Antibody Fv variants against a Hyphomicrobiales nodulation protein

The target was a nodulation protein from Hyphomicrobiales, or possibly one domain of it. Its site lay mostly on helices and mixed acidic side chains with hydrophobic ones.

Target sequence: MDRGILAAIRLLPNHKKSIQELILRNGDFRTLCTDLVEAEAALERWENSKSPNKEAHCAEYRLIIIGLEAEIRQTFHDK

Starting Fv: VH: QITLKESGPTLVKPTQTLTLTCTVSGFSVAIYAVHWIRQPPGKALEWLGVISPIGDTDYNAAFMSRLTITKDNSKNQVVLTMNNMDPVDTATYYCARTRFLSLFLDYWGQGTLVTVSS VL: DIQMTQSPSSLSASVGDRVTITCKASQDISNNLAWYQQKPGKAPKLLIYDASIHFTGVPDRFSGSGYGTDFTFTISSLQPEDIATYFCQQTLEYPLTFGQGTKLEIK

The two are predicted to dock like this:
Amino acid sequence: MDRGILAAIRLLPNHKKSIQELILRNGDFRTLCTDLVEAEAALERWENSKSPNKEAHCAEYRLIIIGLEAEIRQTFHDK
Amino acid sequence: QITLKESGPTLVKPTQTLTLTCTVSGFSVAIYAVHWIRQPPGKALEWLGVISPIGDTDYNAAFMSRLTITKDNSKNQVVLTMNNMDPVDTATYYCARTRFLSLFLDYWGQGTLVTVSS
Amino acid sequence: DIQMTQSPSSLSASVGDRVTITCKASQDISNNLAWYQQKPGKAPKLLIYDASIHFTGVPDRFSGSGYGTDFTFTISSLQPEDIATYFCQQTLEYPLTFGQGTKLEIK
Repeated sequence: MDRGILAAIRLLPNHKKSIQELILRNGDFRTLCTDLVEAEAALERWENSKSPNKEAHCAEYRLIIIGLEAEIRQTFHDK
Repeated sequence: QITLKESGPTLVKPTQTLTLTCTVSGFSVAIYAVHWIRQPPGKALEWLGVISPIGDTDYNAAFMSRLTITKDNSKNQVVLTMNNMDPVDTATYYCARTRFLSLFLDYWGQGTLVTVSS
Repeated sequence: DIQMTQSPSSLSASVGDRVTITCKASQDISNNLAWYQQKPGKAPKLLIYDASIHFTGVPDRFSGSGYGTDFTFTISSLQPEDIATYFCQQTLEYPLTFGQGTKLEIK
């Protein structure tokens, strides 16, 4: 089960079949979904960190996630 | 529709300061990084610098003593300031955005030719 | 700084021909490479990133491959609208650096 597919379905829950089809034929869309999974994992790692730079890194990854979600929605709707 | 557009003077005299404004639509400069790139006539592209969503900047070392990149999130504008212009700085200036952790430039403005001459 | 060297500097081909352009990085950049198309008097357009991934809306005749230092860009069947300069960019680190370009002409 592809974590990128699951992340995209979470954003676009009524479009499961279309997401699965788009990931197969559009490498850019697939890359966006994979990047979202990686950014979410990085945010979680920083949220659990005791580093003094924790808050700056969390803020950065939250912005990255917002942008990736916007790109995924846009690419899906432009398909 | 994602767009970027450069605006500012097209003719600058040597020693003057160039100020260019990149106005974007279809995305927020509070979320996406914006870069400045230039292309001298008939030559390769040269990266000038970037401003990140949180306002951090990085500059090409060859230009960093003369460059400032700032932004206004509420106006969705990024501003390039380049001091002490010289005829060798004649080029088409572009703003472009990058997508997050990757450093490829997915959308570019149309560019503006800036000529530096007496 | 990472230097990008393209070859050839120019080439001429007929409609329907397969066209190949190469780009070499001065150090290992893994798959961190983008290819751009720039038509005369226009801004560059992104075609390929991460060495082989098509940006959305890019025709299938454009492709890229490579890893490490040696990269290839291919147009499988040249079309009249493909007249442009093509160049690579390493996407690994600042400063961003670009190849000098390959000018493609139709015979």

Heavy and light chain residues carry the prefixes H: and L:, and target residues have none. Numbering is sequential along each chain. All structures, gains, losses and neutral effects were computational estimates, not measurements. Each round tested one mutation on the reference, the best design so far.

1. Note: asparagine in place of H:Arg99 was expected to weaken the complex greatly. This CDR-H3 arginine had formed a salt bridge with Asp28 and rested against Leu32 and Glu71. The variant could not be placed reliably on the target. Short, neutral asparagine probably lacked both the reach and the charge for this acidic patch.

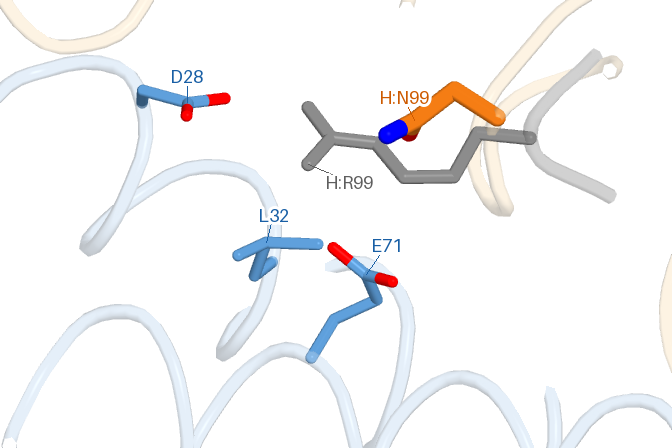
Asparagine (orange) in place of H:Arg99 (gray), overlaid on the reference pose, with target residues Asp28, Leu32 and Glu71 (blue). The close-ups each come from a single predicted structure, whose polar contacts are dashed; the discussion ignores those that don't recur across predictions.

2. The predicted binding call for glutamine in place of L:Tyr49 was a large loss. This framework tyrosine had hydrogen-bonded to Asp28 while lying against Asp28 and Thr31. No dependable pose emerged with glutamine, which can form hydrogen bonds but presumably could not replace the ring's broad surface.

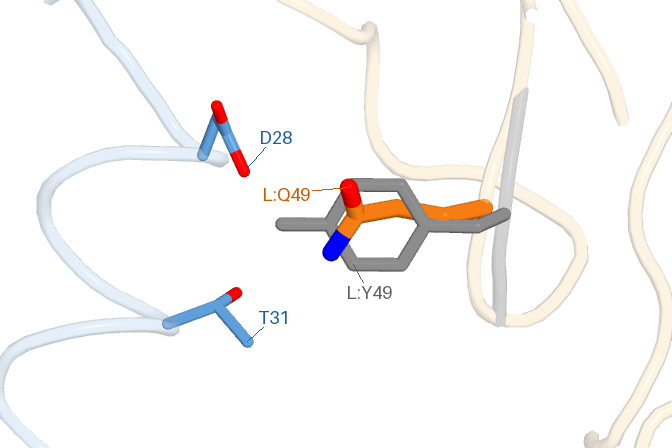
Glutamine in place of L:Tyr49, overlaid on the reference pose, with Asp28 and Thr31.

3. Histidine in place of H:Tyr32 sharply weakened predicted binding. In CDR-H1, the tyrosine had hydrogen-bonded to Glu71 and the Gly67 backbone, and packed against Glu71. The variant's placement was uncertain. The shorter histidine may have missed bonds that this particular reference relied on.

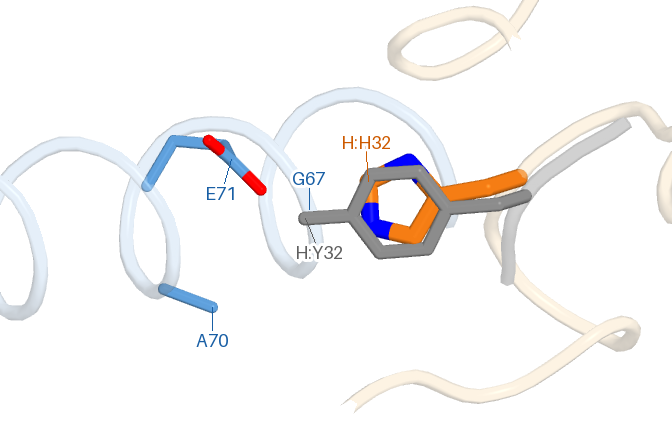
Histidine in place of H:Tyr32, overlaid on the reference pose, with Gly67, Ala70 and Glu71.

4. Note: phenylalanine in place of H:Ile31 was expected to leave the complex about as stable. The CDR-H1 isoleucine had only grazed Leu63, Ile66 and Gly67. Phenylalanine settled against Leu63, and H:Leu101 reached Ala39, but the added packing brought no clear benefit and the mutation was not kept.

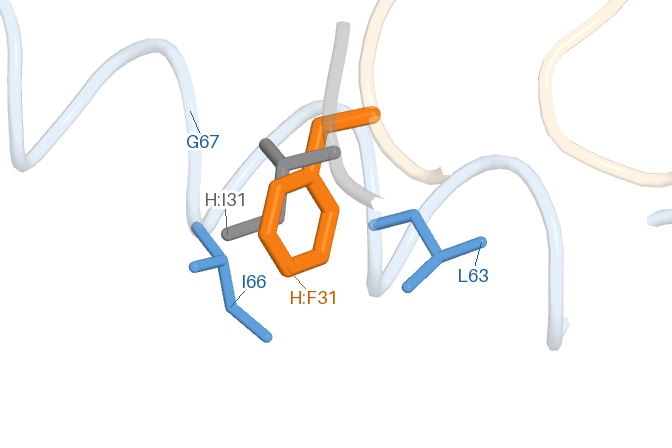
Phenylalanine in place of H:Ile31, with Leu63, Ile66 and Gly67.

5. The computed binding call for leucine in place of L:Phe55 was essentially no change. Either side chain at this CDR-L2 position merely brushed Asp28, although L:Thr56 gained a hydrogen bond to that residue. Another hydrophobic side chain seemed tolerable, and the reference kept phenylalanine.

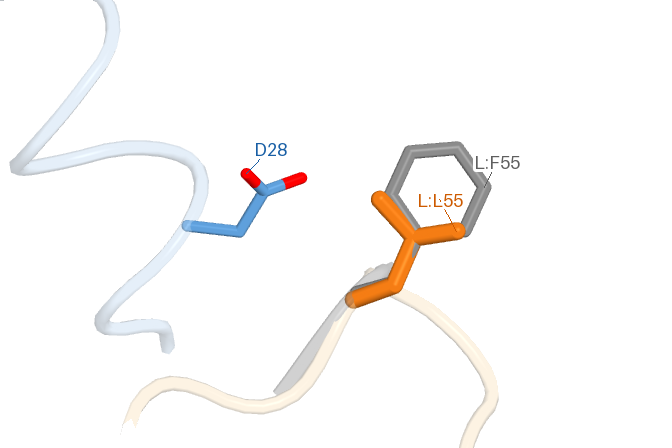
Leucine in place of L:Phe55, with Asp28.

6. Histidine in place of H:Arg99 weakened modelled binding. No reliable arrangement replaced the arginine's salt bridge to Asp28 and its contacts with Leu32 and Glu71. Histidine is shorter and mostly uncharged at neutral pH, which likely made it a poor partner for the aspartate.

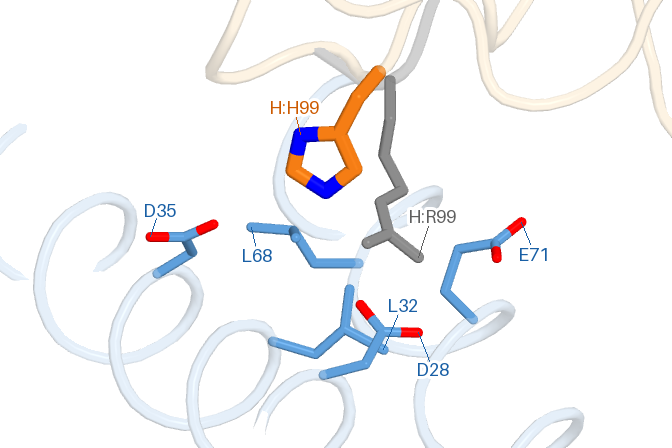
Histidine in place of H:Arg99, overlaid on the reference pose, with Asp28, Leu32, Asp35, Leu68 and Glu71.

7. Note: leucine in place of L:Asp50 was expected to weaken the complex severely. This CDR-L2 aspartate had made no consistent target contact, and the variant had no trustworthy pose, so the contacts did not explain the loss.

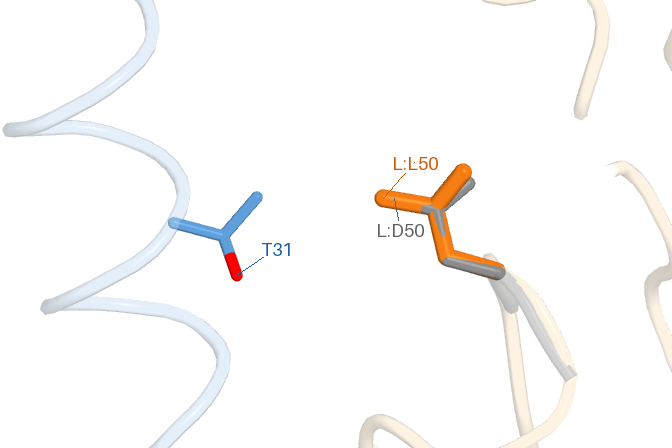
Leucine in place of L:Asp50, overlaid on the reference pose, with Thr31.

8. The predicted binding call for tyrosine in place of H:Ile31 was a large gain, and this variant became the reference. Where isoleucine had skimmed the helix, tyrosine packed against both Leu63 and Ile66, and H:Pro53 also met Leu63. Since phenylalanine had been neutral, the hydroxyl may have extended or repositioned the ring, though it showed no hydrogen bond to the target.

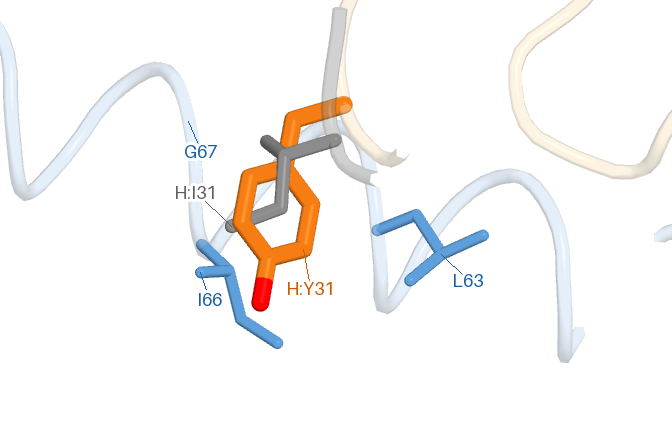
Tyrosine in place of H:Ile31, with Leu63, Ile66 and Gly67.

9. Arginine in place of L:His54 left predicted binding about the same and was not kept. Both residues made only glancing contact with Asp28 from CDR-L2, so the added charge found no salt bridge. Elsewhere, L:Thr56 met Asp28, H:Phe100 lost contact with Glu71, and H:Asp106 came near the like charge of Glu71.

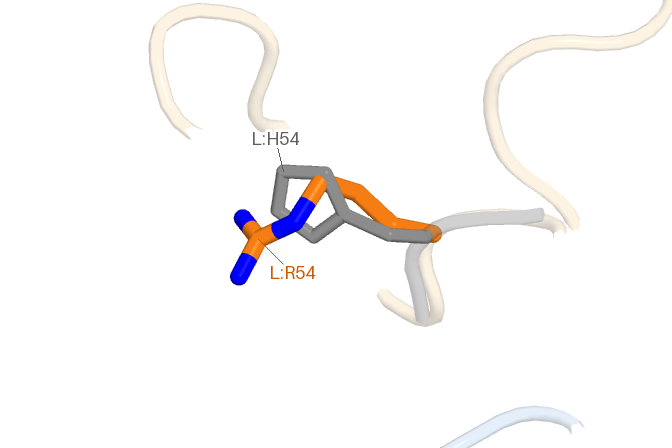
Arginine in place of L:His54, with no target residue close enough to be drawn.

10. Note: tyrosine in place of H:Arg99 was expected to weaken the complex greatly. Arginine had still paired with Asp28 and leaned on Leu32, whereas the variant found no convincing placement. Bulk and a polar tip apparently could not stand in for a flexible, positively charged side chain.

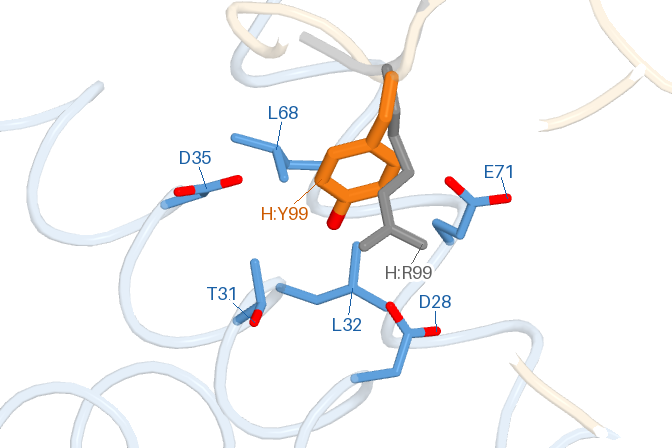
Tyrosine in place of H:Arg99, overlaid on the reference pose, with target residues including Asp28, Leu32 and Glu71.

11. The computed binding call for asparagine in place of L:Phe55 was a large loss. In this reference the ring lay against Asp28, and with asparagine the pose was uncertain. Given the earlier tolerance of leucine, hydrophobic character probably mattered more here than aromaticity.

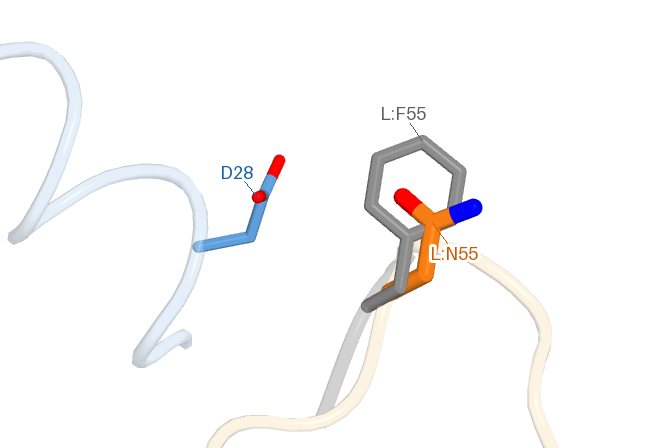
Asparagine in place of L:Phe55, with Asp28.

12. Glutamate in place of L:Tyr49 greatly weakened predicted binding. Tyrosine had packed against and hydrogen-bonded to both Asp28 and Thr31. The variant could not be positioned reliably, plausibly because it lost the ring and brought a negative charge toward Asp28.

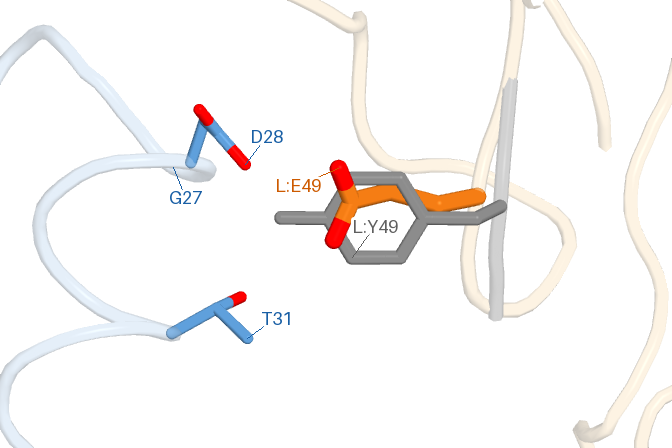
Glutamate in place of L:Tyr49, overlaid on the reference pose, with Gly27, Asp28 and Thr31.

13. Note: leucine in place of H:Phe100 was expected to make the complex much weaker. The CDR-H3 ring had spanned Leu32, Ile64, Gly67, Leu68 and Glu71, of which leucine retained only Ile64 and Gly67. In this setting, the branched side chain may have taken up room without matching the ring's fit.

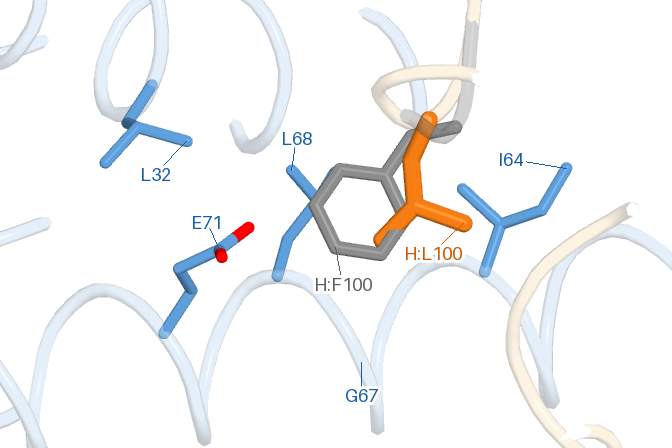
Leucine in place of H:Phe100, with Leu32, Ile64, Gly67, Leu68 and Glu71.

14. The predicted binding call for histidine in place of H:Tyr32 was a gain, and the mutation joined H:Tyr31 in the reference. A hydrogen bond to Glu71 gave way to packing against Gly67, which H:Tyr31 now also touched. In CDR-H2, H:Ser52 hydrogen-bonded to Glu60 and H:Pro53 rested against it, while H:Phe100 left Gly67 and Glu71, and H:Leu101 left Ile64. Only H:Tyr31 distinguished this variant from that of round 3, suggesting that the neighbouring tyrosine let the interface shift to suit histidine.

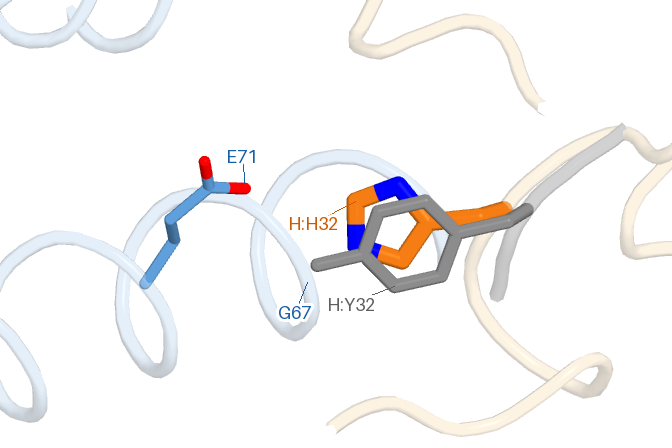
Histidine in place of H:Tyr32, with Gly67 and Glu71.

15. Alanine in place of L:Tyr49 sharply weakened modelled binding. The position lost its hydrogen bonds and packing with Asp28 and Thr31, presumably because a methyl group could not reach them. New contacts from L:Ile53 to Gly27 and Thr31 did not compensate.

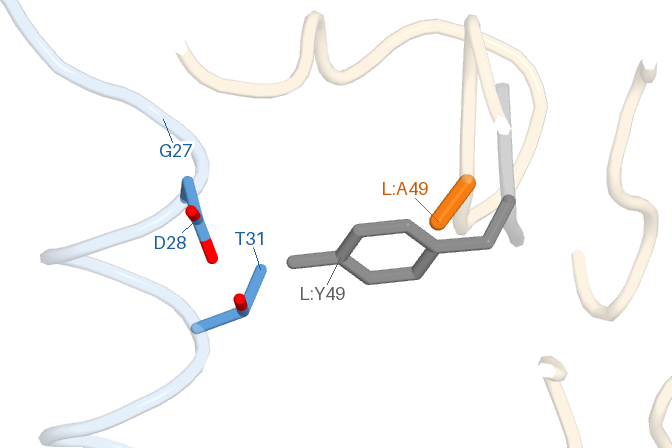
Alanine in place of L:Tyr49, with Gly27, Asp28 and Thr31.

16. Note: glutamine in place of H:Arg97 was expected to weaken the complex. This CDR-H3 arginine had formed a salt bridge with Glu71, while glutamine made no lasting contact. H:Arg99 shifted its packing from Leu32 and Leu68 to Glu71, and H:Phe100 traded Asp35 for Asp28 and Thr31. The missing charge pair was the likeliest cause.

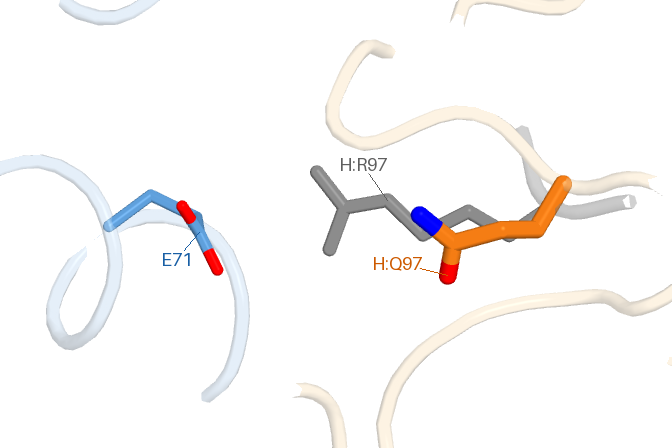
Glutamine in place of H:Arg97, with Glu71.

17. Glycine in place of H:Phe100 strengthened predicted binding and was carried forward. The ring had by then lain against Asp35, Glu38, Ala39, Tyr61, Ile64 and Leu68, while glycine only grazed the last two. H:Leu101 regained Ile64, and H:His32 moved from Gly67 to Glu71. H:Arg99 gained a hydrogen bond to the Asp28 backbone, giving up Leu68 and a salt bridge with Glu71. Glycine may have let the loop settle as leucine could not, although the two were tested on different references.

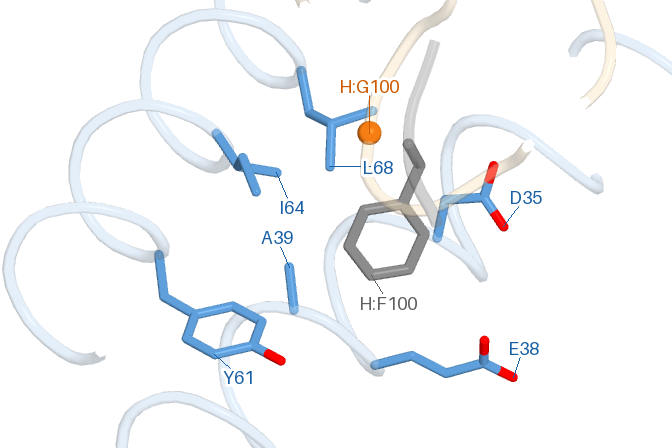
Glycine in place of H:Phe100, with Asp35, Glu38, Ala39, Tyr61, Ile64 and Leu68.

The best design overall combined H:Tyr31, H:His32 and H:Gly100 with the original light chain. It was predicted to bind far better than the start, and its interface was modelled with confidence.

Final Fv: VH: QITLKESGPTLVKPTQTLTLTCTVSGFSVAYHAVHWIRQPPGKALEWLGVISPIGDTDYNAAFMSRLTITKDNSKNQVVLTMNNMDPVDTATYYCARTRGLSLFLDYWGQGTLVTVSS VL: DIQMTQSPSSLSASVGDRVTITCKASQDISNNLAWYQQKPGKAPKLLIYDASIHFTGVPDRFSGSGYGTDFTFTISSLQPEDIATYFCQQTLEYPLTFGQGTKLEIK

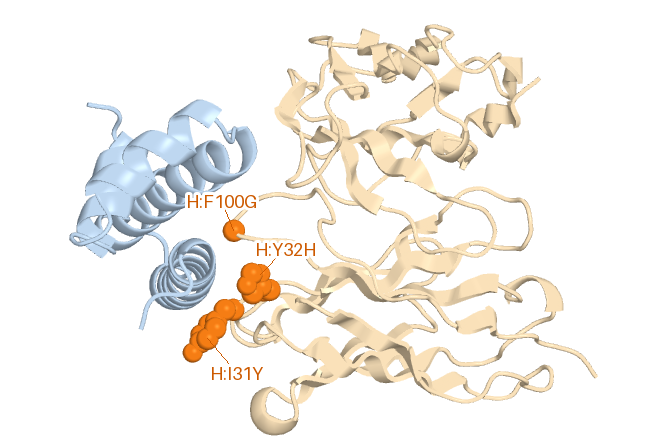
The final complex, with the target pale blue, the binder pale orange and the side chains that differ from the start as orange spheres.

Against this target, the predictions favored long, positive side chains facing the acidic residues: H:Arg99 at Asp28 and H:Arg97 at Glu71. They also favored the ring and hydroxyl of L:Tyr49 over Asp28 and Thr31, with a hydrophobic residue such as L:Phe55 nearby. H:Tyr31 suited Leu63 and Ile66. In the final model, H:Leu101 covered Tyr61 and Ile64, while H:Ser52, H:Pro53 and H:Ile54 gathered around Glu60, though these positions were never varied.

Smaller residues were favored in specific settings: H:His32 only alongside H:Tyr31, and H:Gly100 in its one test, with both present. The predictions argued against replacing either arginine or L:Tyr49, against asparagine in place of L:Phe55, and against leucine in place of H:Phe100 or L:Asp50, even though that aspartate had no steady hold on the target.